# A nanobody against a Halanaerobium nuclease superfamily protein

A phenylalanine sits in a surface loop of the target, a PD-(D/E)XK nuclease superfamily protein from Halanaerobium. That loop, a neighboring helix and a stretch of strand form the site for a 113-residue nanobody. All structures and outcomes here are computed, and none has been confirmed by experiment.

Target sequence: MTEAEMVKICYDKFKVNNNYKNIIREVPFLSRSIDMVLVTHKNEIVSIEFKLKNWKQAIKQALDHKNGADRAYICMPEPPTGFNKLFIEELKERGIGLIEFNPADDAINFIIEAEKNDNRWFPNINSLKDIVNRIANKKIFAI

Starting nanobody: DVQLQASGGGSVQAGGSLRLSCVASQNIFGFISVGWYRQVPGSQRERVALIMDDKTFYAGSVEGRFTISRDNAKNSIYLQMNNLKPEDSAVYYCRAQLDGLYWGQGTQVTVSS

Predicted structure:
Amino acid sequence: MTEAEMVKICYDKFKVNNNYKNIIREVPFLSRSIDMVLVTHKNEIVSIEFKLKNWKQAIKQALDHKNGADRAYICMPEPPTGFNKLFIEELKERGIGLIEFNPADDAINFIIEAEKNDNRWFPNINSLKDIVNRIANKKIFAI
Amino acid sequence: DVQLQASGGGSVQAGGSLRLSCVASQNIFGFISVGWYRQVPGSQRERVALIMDDKTFYAGSVEGRFTISRDNAKNSIYLQMNNLKPEDSAVYYCRAQLDGLYWGQGTQVTVSS
């Protein structure tokens, strides 16, 4: 299973359950691309970084997301050895959530909830909410 | 090493109930996760239920019928299985995660029509 395949499966599942106002892939932010952004019906911005194995890199990327997102998640399959203890500790310490992807049945589970990020350390004209709103409006009018 | 001993399996008719128990060799309070898995011969072991971060998760096939719980004072993990169906027949294993994954010995559950 590739990372792109996992992203597509999760995207399709998030669309089906109608729990989100918008689901956007490959969202530009801070000269990088966020793999997926979920917009809740309460207009919270939820970022998801997808990784198959490299949880250290996933944390670095999710910390970047916290500059704009209300909640940041990492989505990974559980490795054969179980999730690394240091990974779990880092997630809880930094308030980053964990979504488990099960490749056997394509199930997705929010097994650690992200903490709401109420910090606005870096306001500017290109905040993640503005970027997401522009993309969402373009999709509505672009057919 | 963490040692886990599962028990409580047996034979029951469809619609019946069973309660599985798993006793850990040490205090389970510090475990990252605890769960129940099952395996039918020739198939991969599948997760049935999990407790992580005080939240519970269930496979879709058992949701509403099975309940996972733990008793930290007894270092025990339970699976209450209600409204059992023939497709629930399997060897059931408890699993715990601390510094790695630890598995209990299997306990057979057989549900007849």

Numbering is sequential along each chain and follows no antibody scheme. Every edit is in the binder, and each candidate is compared with the parent sequence, the best design up to that point.

## CDR2 and the target strand

Is F57I/L98V predicted to make the binder stick better? Yes, by a large margin. In CDR2, F57 lies against target N109, F110 and I111, while the smaller I57 keeps N109 and I111. Binder K55 also comes to rest on target I111. In CDR3, V98 only grazes target K85, as L98 does. A compact side chain may seat CDR2 better, but neither edit can be credited alone. Both enter the parent sequence.

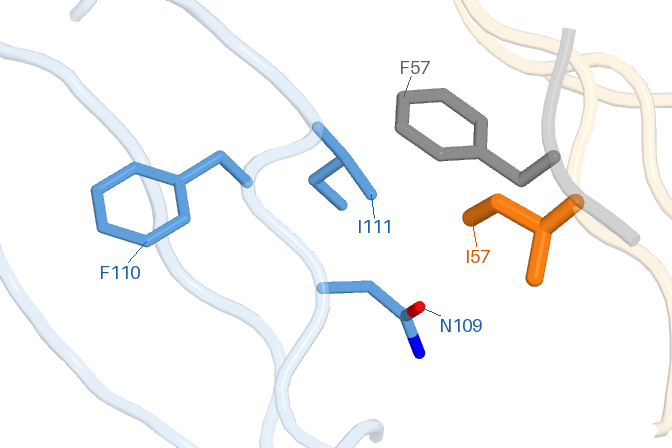
F57I beside target N109, F110 and I111, with the old side chain gray, the new one orange and target residues blue. These views use one predicted model apiece and draw its polar contacts as dashes; the text follows the consensus of the predictions, so the two can differ.

Say the binder carries K55H/I57Q: is a gain, a loss or no real change expected? A loss. H55 reaches target I112 and hydrogen-bonds to the backbone of E113, but gives up the lysine's salt bridge to E113. Q57 adds a hydrogen bond to target N109, and binder L50 meets target I111. These additions may not repay the lost charge pair and the polar amide beside I111.

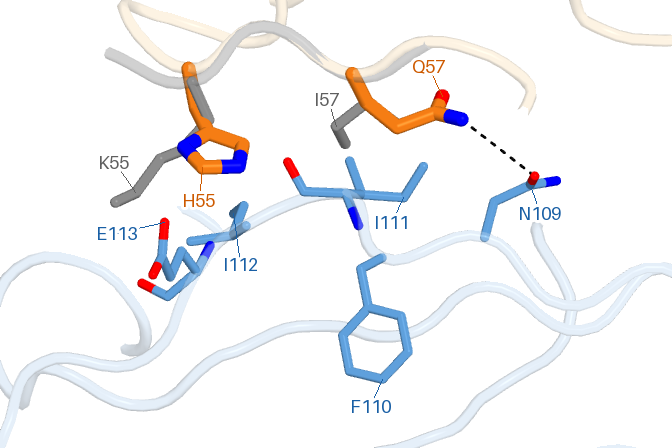
K55H/I57Q along target residues N109 to E113, with the old binder laid onto the new pose.

## CDR3 and the target loop

In predicted binding, is D99N/L101T an improvement or a regression? A large regression. N99 hydrogen-bonds to target K85, which D99 only brushes. L101 covers target T81 and G82, whereas T101 keeps T81, hydrogen-bonding to its backbone, and leaves G82. Reduced nonpolar cover is a plausible cause, as is removing a negative charge near the lysine.

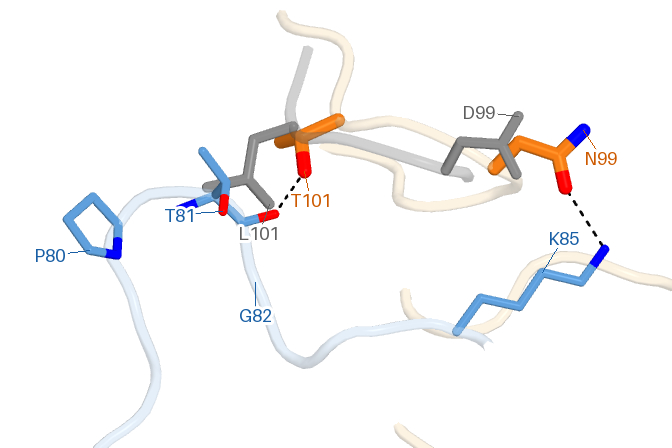
D99N/L101T with target P80, T81, G82 and K85.

Is modelled binding gained or reduced with I57V/L101P? Sharply reduced. The candidate has no reliable placement on the target, so its contacts cannot be read. Valine shortens the side chain facing target N109 and I111, and proline constrains CDR3 where leucine rests on T81 and G82. Either could contribute.

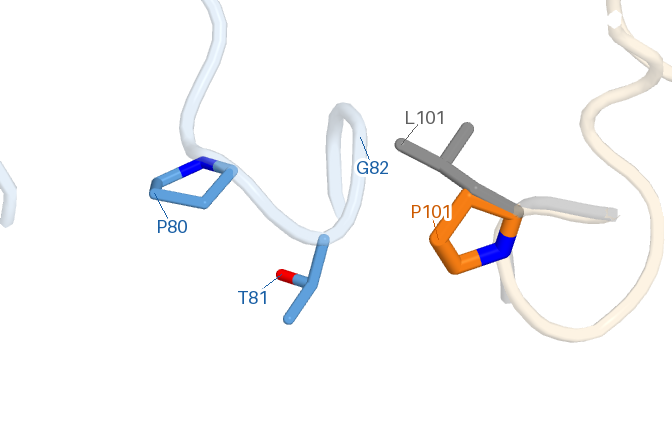
L101P beside target P80, T81 and G82, with the variant laid onto the earlier design's pose.

Is the L101N variant expected to bind more tightly than the parent sequence? No, far less tightly, and no dependable pose emerges. This single edit shows that position 101 matters. Asparagine is close to leucine in size but polar, which suggests that the surface of target T81 and G82 needs a nonpolar partner. Glycine has no side chain, so its backbone lies open for such a partner to cover.

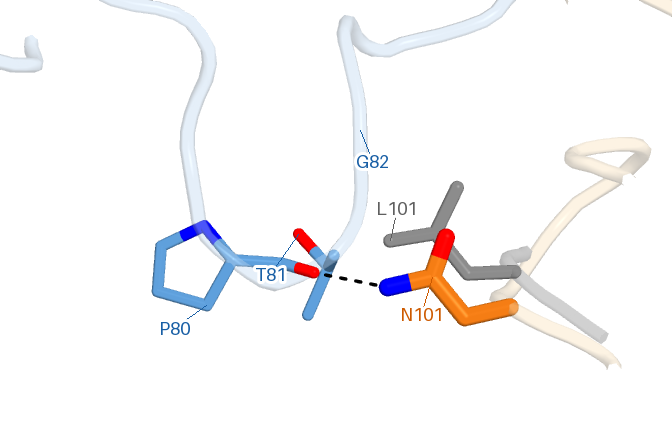
L101N beside target P80, T81 and G82.

What is the predicted impact of I57L/L101F on binding strength? It decreases. L57 meets the same target residues as I57, namely N109 and I111. F101 keeps target T81 and G82 and spreads onto E78 and P80. The wider contact does not explain the loss, though a rigid ring may fit the loop less well than leucine.

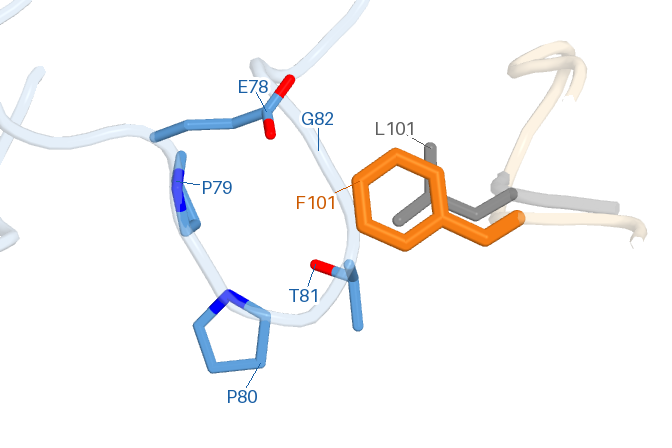
L101F against target residues E78 to G82.

Does Q97N improve the binder's predicted hold on the target? Yes, greatly. Q97 lies against target G82 and hydrogen-bonds to the backbone of F83, the loop's phenylalanine. N97 keeps that bond with a side chain one carbon shorter, although the G82 contact drops away in this model. No new contact accounts for the gain, but a less flexible amide may make the same bond at lower cost. Q97N joins the parent sequence.

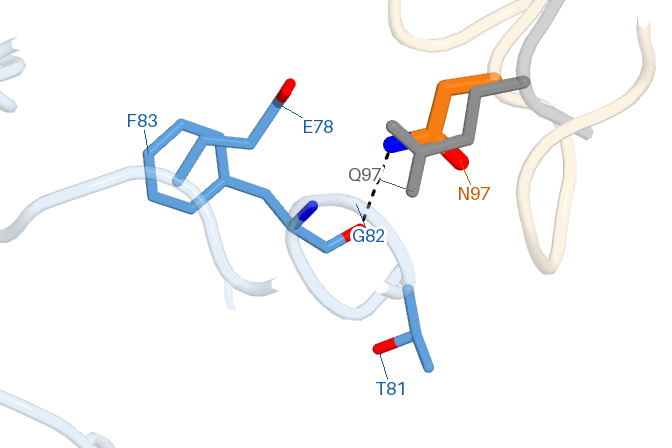
Q97N with target E78, T81, G82 and F83.

Suppose I57F/L101G goes into the binder: what change in binding is expected? A heavy loss, with no trustworthy pose. Position 57 returns to its starting phenylalanine, while glycine removes the side chain that covers target T81 and G82. The starting design docks with F57, so suspicion falls more on G101, though the edits are not separated.

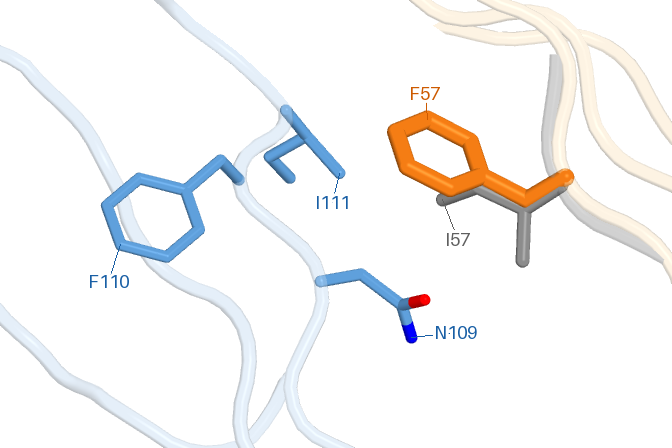
I57F beside target N109, F110 and I111, with the variant laid onto the earlier design's pose.

Is I57L/N97Y a step forward or back in computed binding? A long step back, and the complex cannot be placed with confidence. Leucine is a conservative replacement beside target N109 and I111. Tyrosine puts a bulky ring where a short amide bonds to the backbone of target F83, and it probably cannot preserve that geometry.

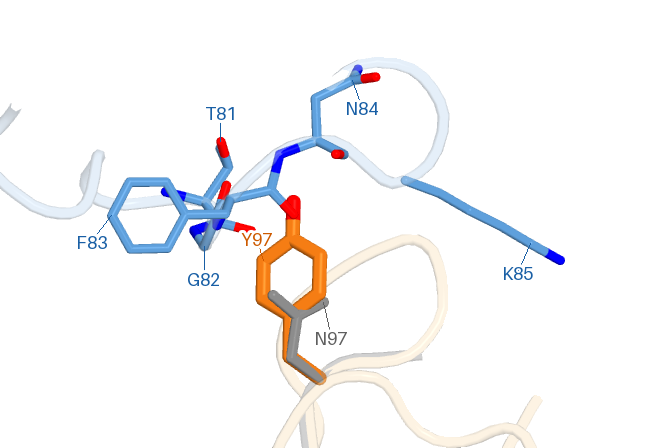
N97Y beside target residues T81 to K85, with the variant laid onto the earlier design's pose.

Does predicted binding rise or fall with G100N/L101R? It falls steeply, leaving no credible pose. Binder G100 only skims target T81, but glycine may permit a bend that asparagine makes less easily. Arginine brings a long, charged side chain to the patch at target T81 and G82, so the result is consistent with a nonpolar preference there.

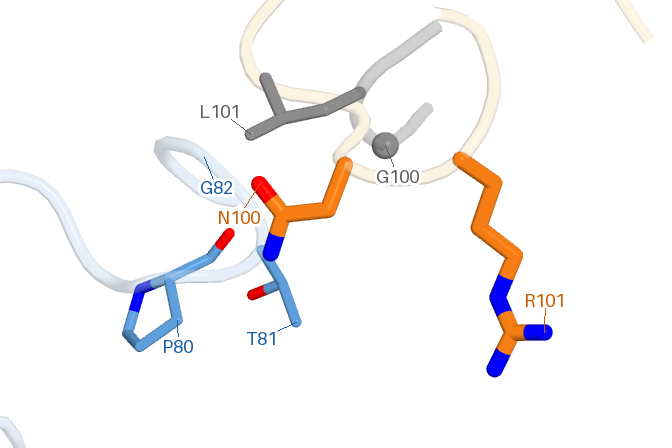
G100N/L101R near target P80, T81 and G82, with the variant laid onto the earlier design's pose.

## CDR1, CDR2 and the target helix

Is the G30D/D53L variant modelled to bind more tightly than the parent sequence? Yes, more tightly. In CDR1, G30 has no lasting contact, and D30 just reaches target K85. In CDR2, D53 forms a salt bridge with target K92, while L53 instead nestles against I88, I111 and I112.

The surroundings adjust too. Binder R47 gains a salt bridge to target E78, while binder M52, K55 and I57 stop resting on target I88, E113 and I111, respectively. Covering the isoleucines between helix and strand may be worth more than an exposed charge pair, but D30 could share the credit. Both edits carry forward.

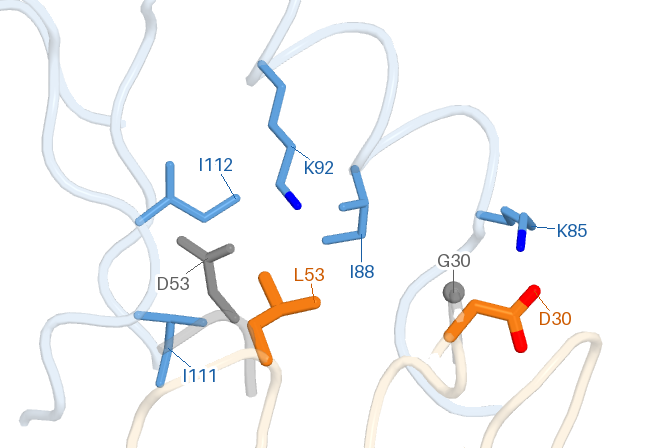
G30D/D53L with target K85, I88, K92, I111 and I112.

How is I32V/M52A expected to affect binding strength? It decreases. In the parent sequence, I32 of CDR1 touches target F83 and K85, and M52 of CDR2 touches F83 and I111. V32 meets only target I88 and A52 only I111, so both leave F83. Binder L53 trades target I111 for K92, and binder R47 loses its bridge to E78. The smaller side chains appear to leave the nonpolar center underfilled.

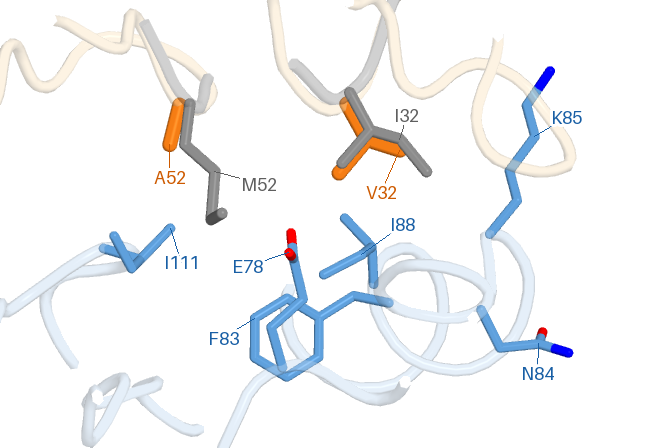
I32V/M52A with target E78, F83, N84, K85, I88 and I111.

Is I32T/R95T predicted to help the binder stick? No, binding is predicted to be much worse, and no reliable pose is found. T32 puts a smaller, polar group where isoleucine meets target F83 and K85. In CDR3, T95 lacks the charge and reach for arginine's salt bridge to target E78. Either loss could be responsible.

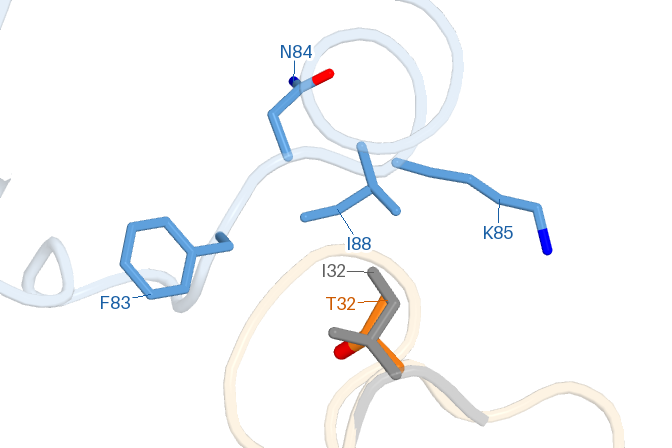
I32T beside target F83, N84, K85 and I88, with the variant laid onto the earlier design's pose.

## The strand and loop edges

With I57L alone, is a gain, a loss or no real change predicted? No real change. I57 now touches only target N109, and L57 adds I111 without clear benefit, so the parent sequence keeps isoleucine. This tolerance suggests that F101 and Y97 drive the losses in their pairings with I57L, although those candidates have earlier parents.

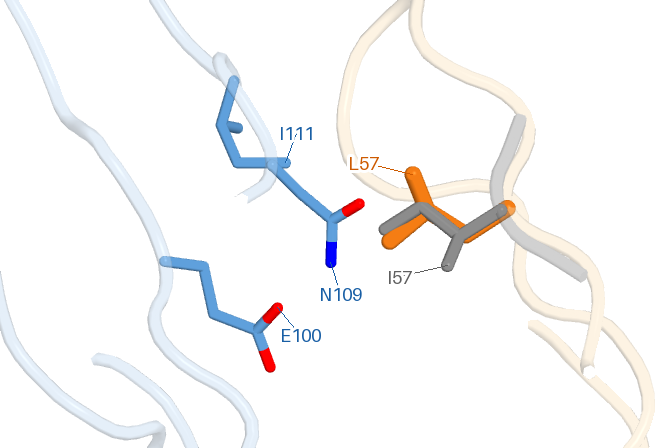
I57L with target E100, N109 and I111.

Is G100W/L101P an improvement or a regression in modelled binding? A large regression, with no convincing placement on the target. Tryptophan adds great bulk where glycine hardly touches target T81, and proline replaces the leucine lying over T81 and G82. Together they may distort this stretch of CDR3.

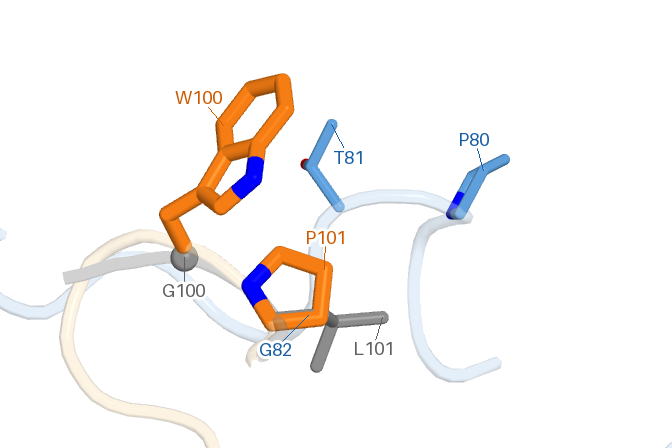
G100W/L101P near target P80, T81 and G82, with the variant laid onto the earlier design's pose.

## What this target wants from a binder

The best design carries G30D/D53L/F57I/Q97N/L98V. It is predicted to bind far better than the starting nanobody, and its interface is modelled with confidence.

Final sequence: DVQLQASGGGSVQAGGSLRLSCVASQNIFDFISVGWYRQVPGSQRERVALIMLDKTIYAGSVEGRFTISRDNAKNSIYLQMNNLKPEDSAVYYCRANVDGLYWGQGTQVTVSS

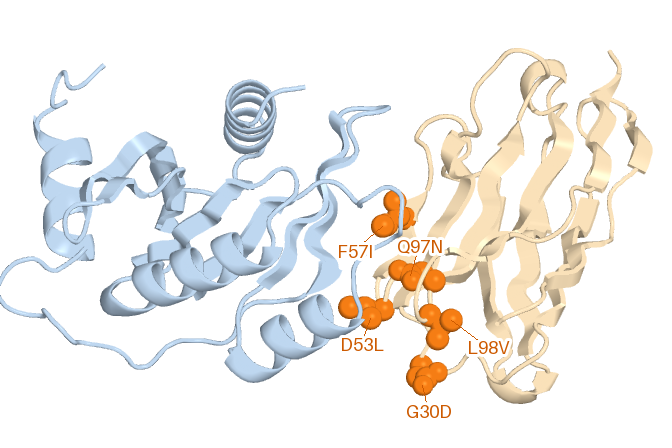
The final complex, with the target pale blue, the binder pale orange and side chains that differ from the start as orange spheres.

At the target loop, the predictions favor a short amide at binder position 97, where asparagine bonds to the backbone of target F83 and, in the final model, also touches G82. They favor leucine at binder position 101 over target T81 and G82. These are the two positions where a single edit shows a large effect.

Across target F83, I88, I111 and I112, the predictions favor substantial nonpolar side chains, supplied by binder I32, M52 and L53, though this evidence comes from paired edits. Either isoleucine or leucine suits binder position 57 beside target N109. The favored design also keeps binder K55 along the strand and two arginines opposite the target's acids: framework R47 pairs with E78 and E100, and R95 with E78.

The predictions argue against replacing binder L101 or G100, putting a bulky ring at 97, shrinking 32 and 52 together, or giving up the charge at 95. Added hydrogen bonds and wider contact do not by themselves improve predicted binding at this site.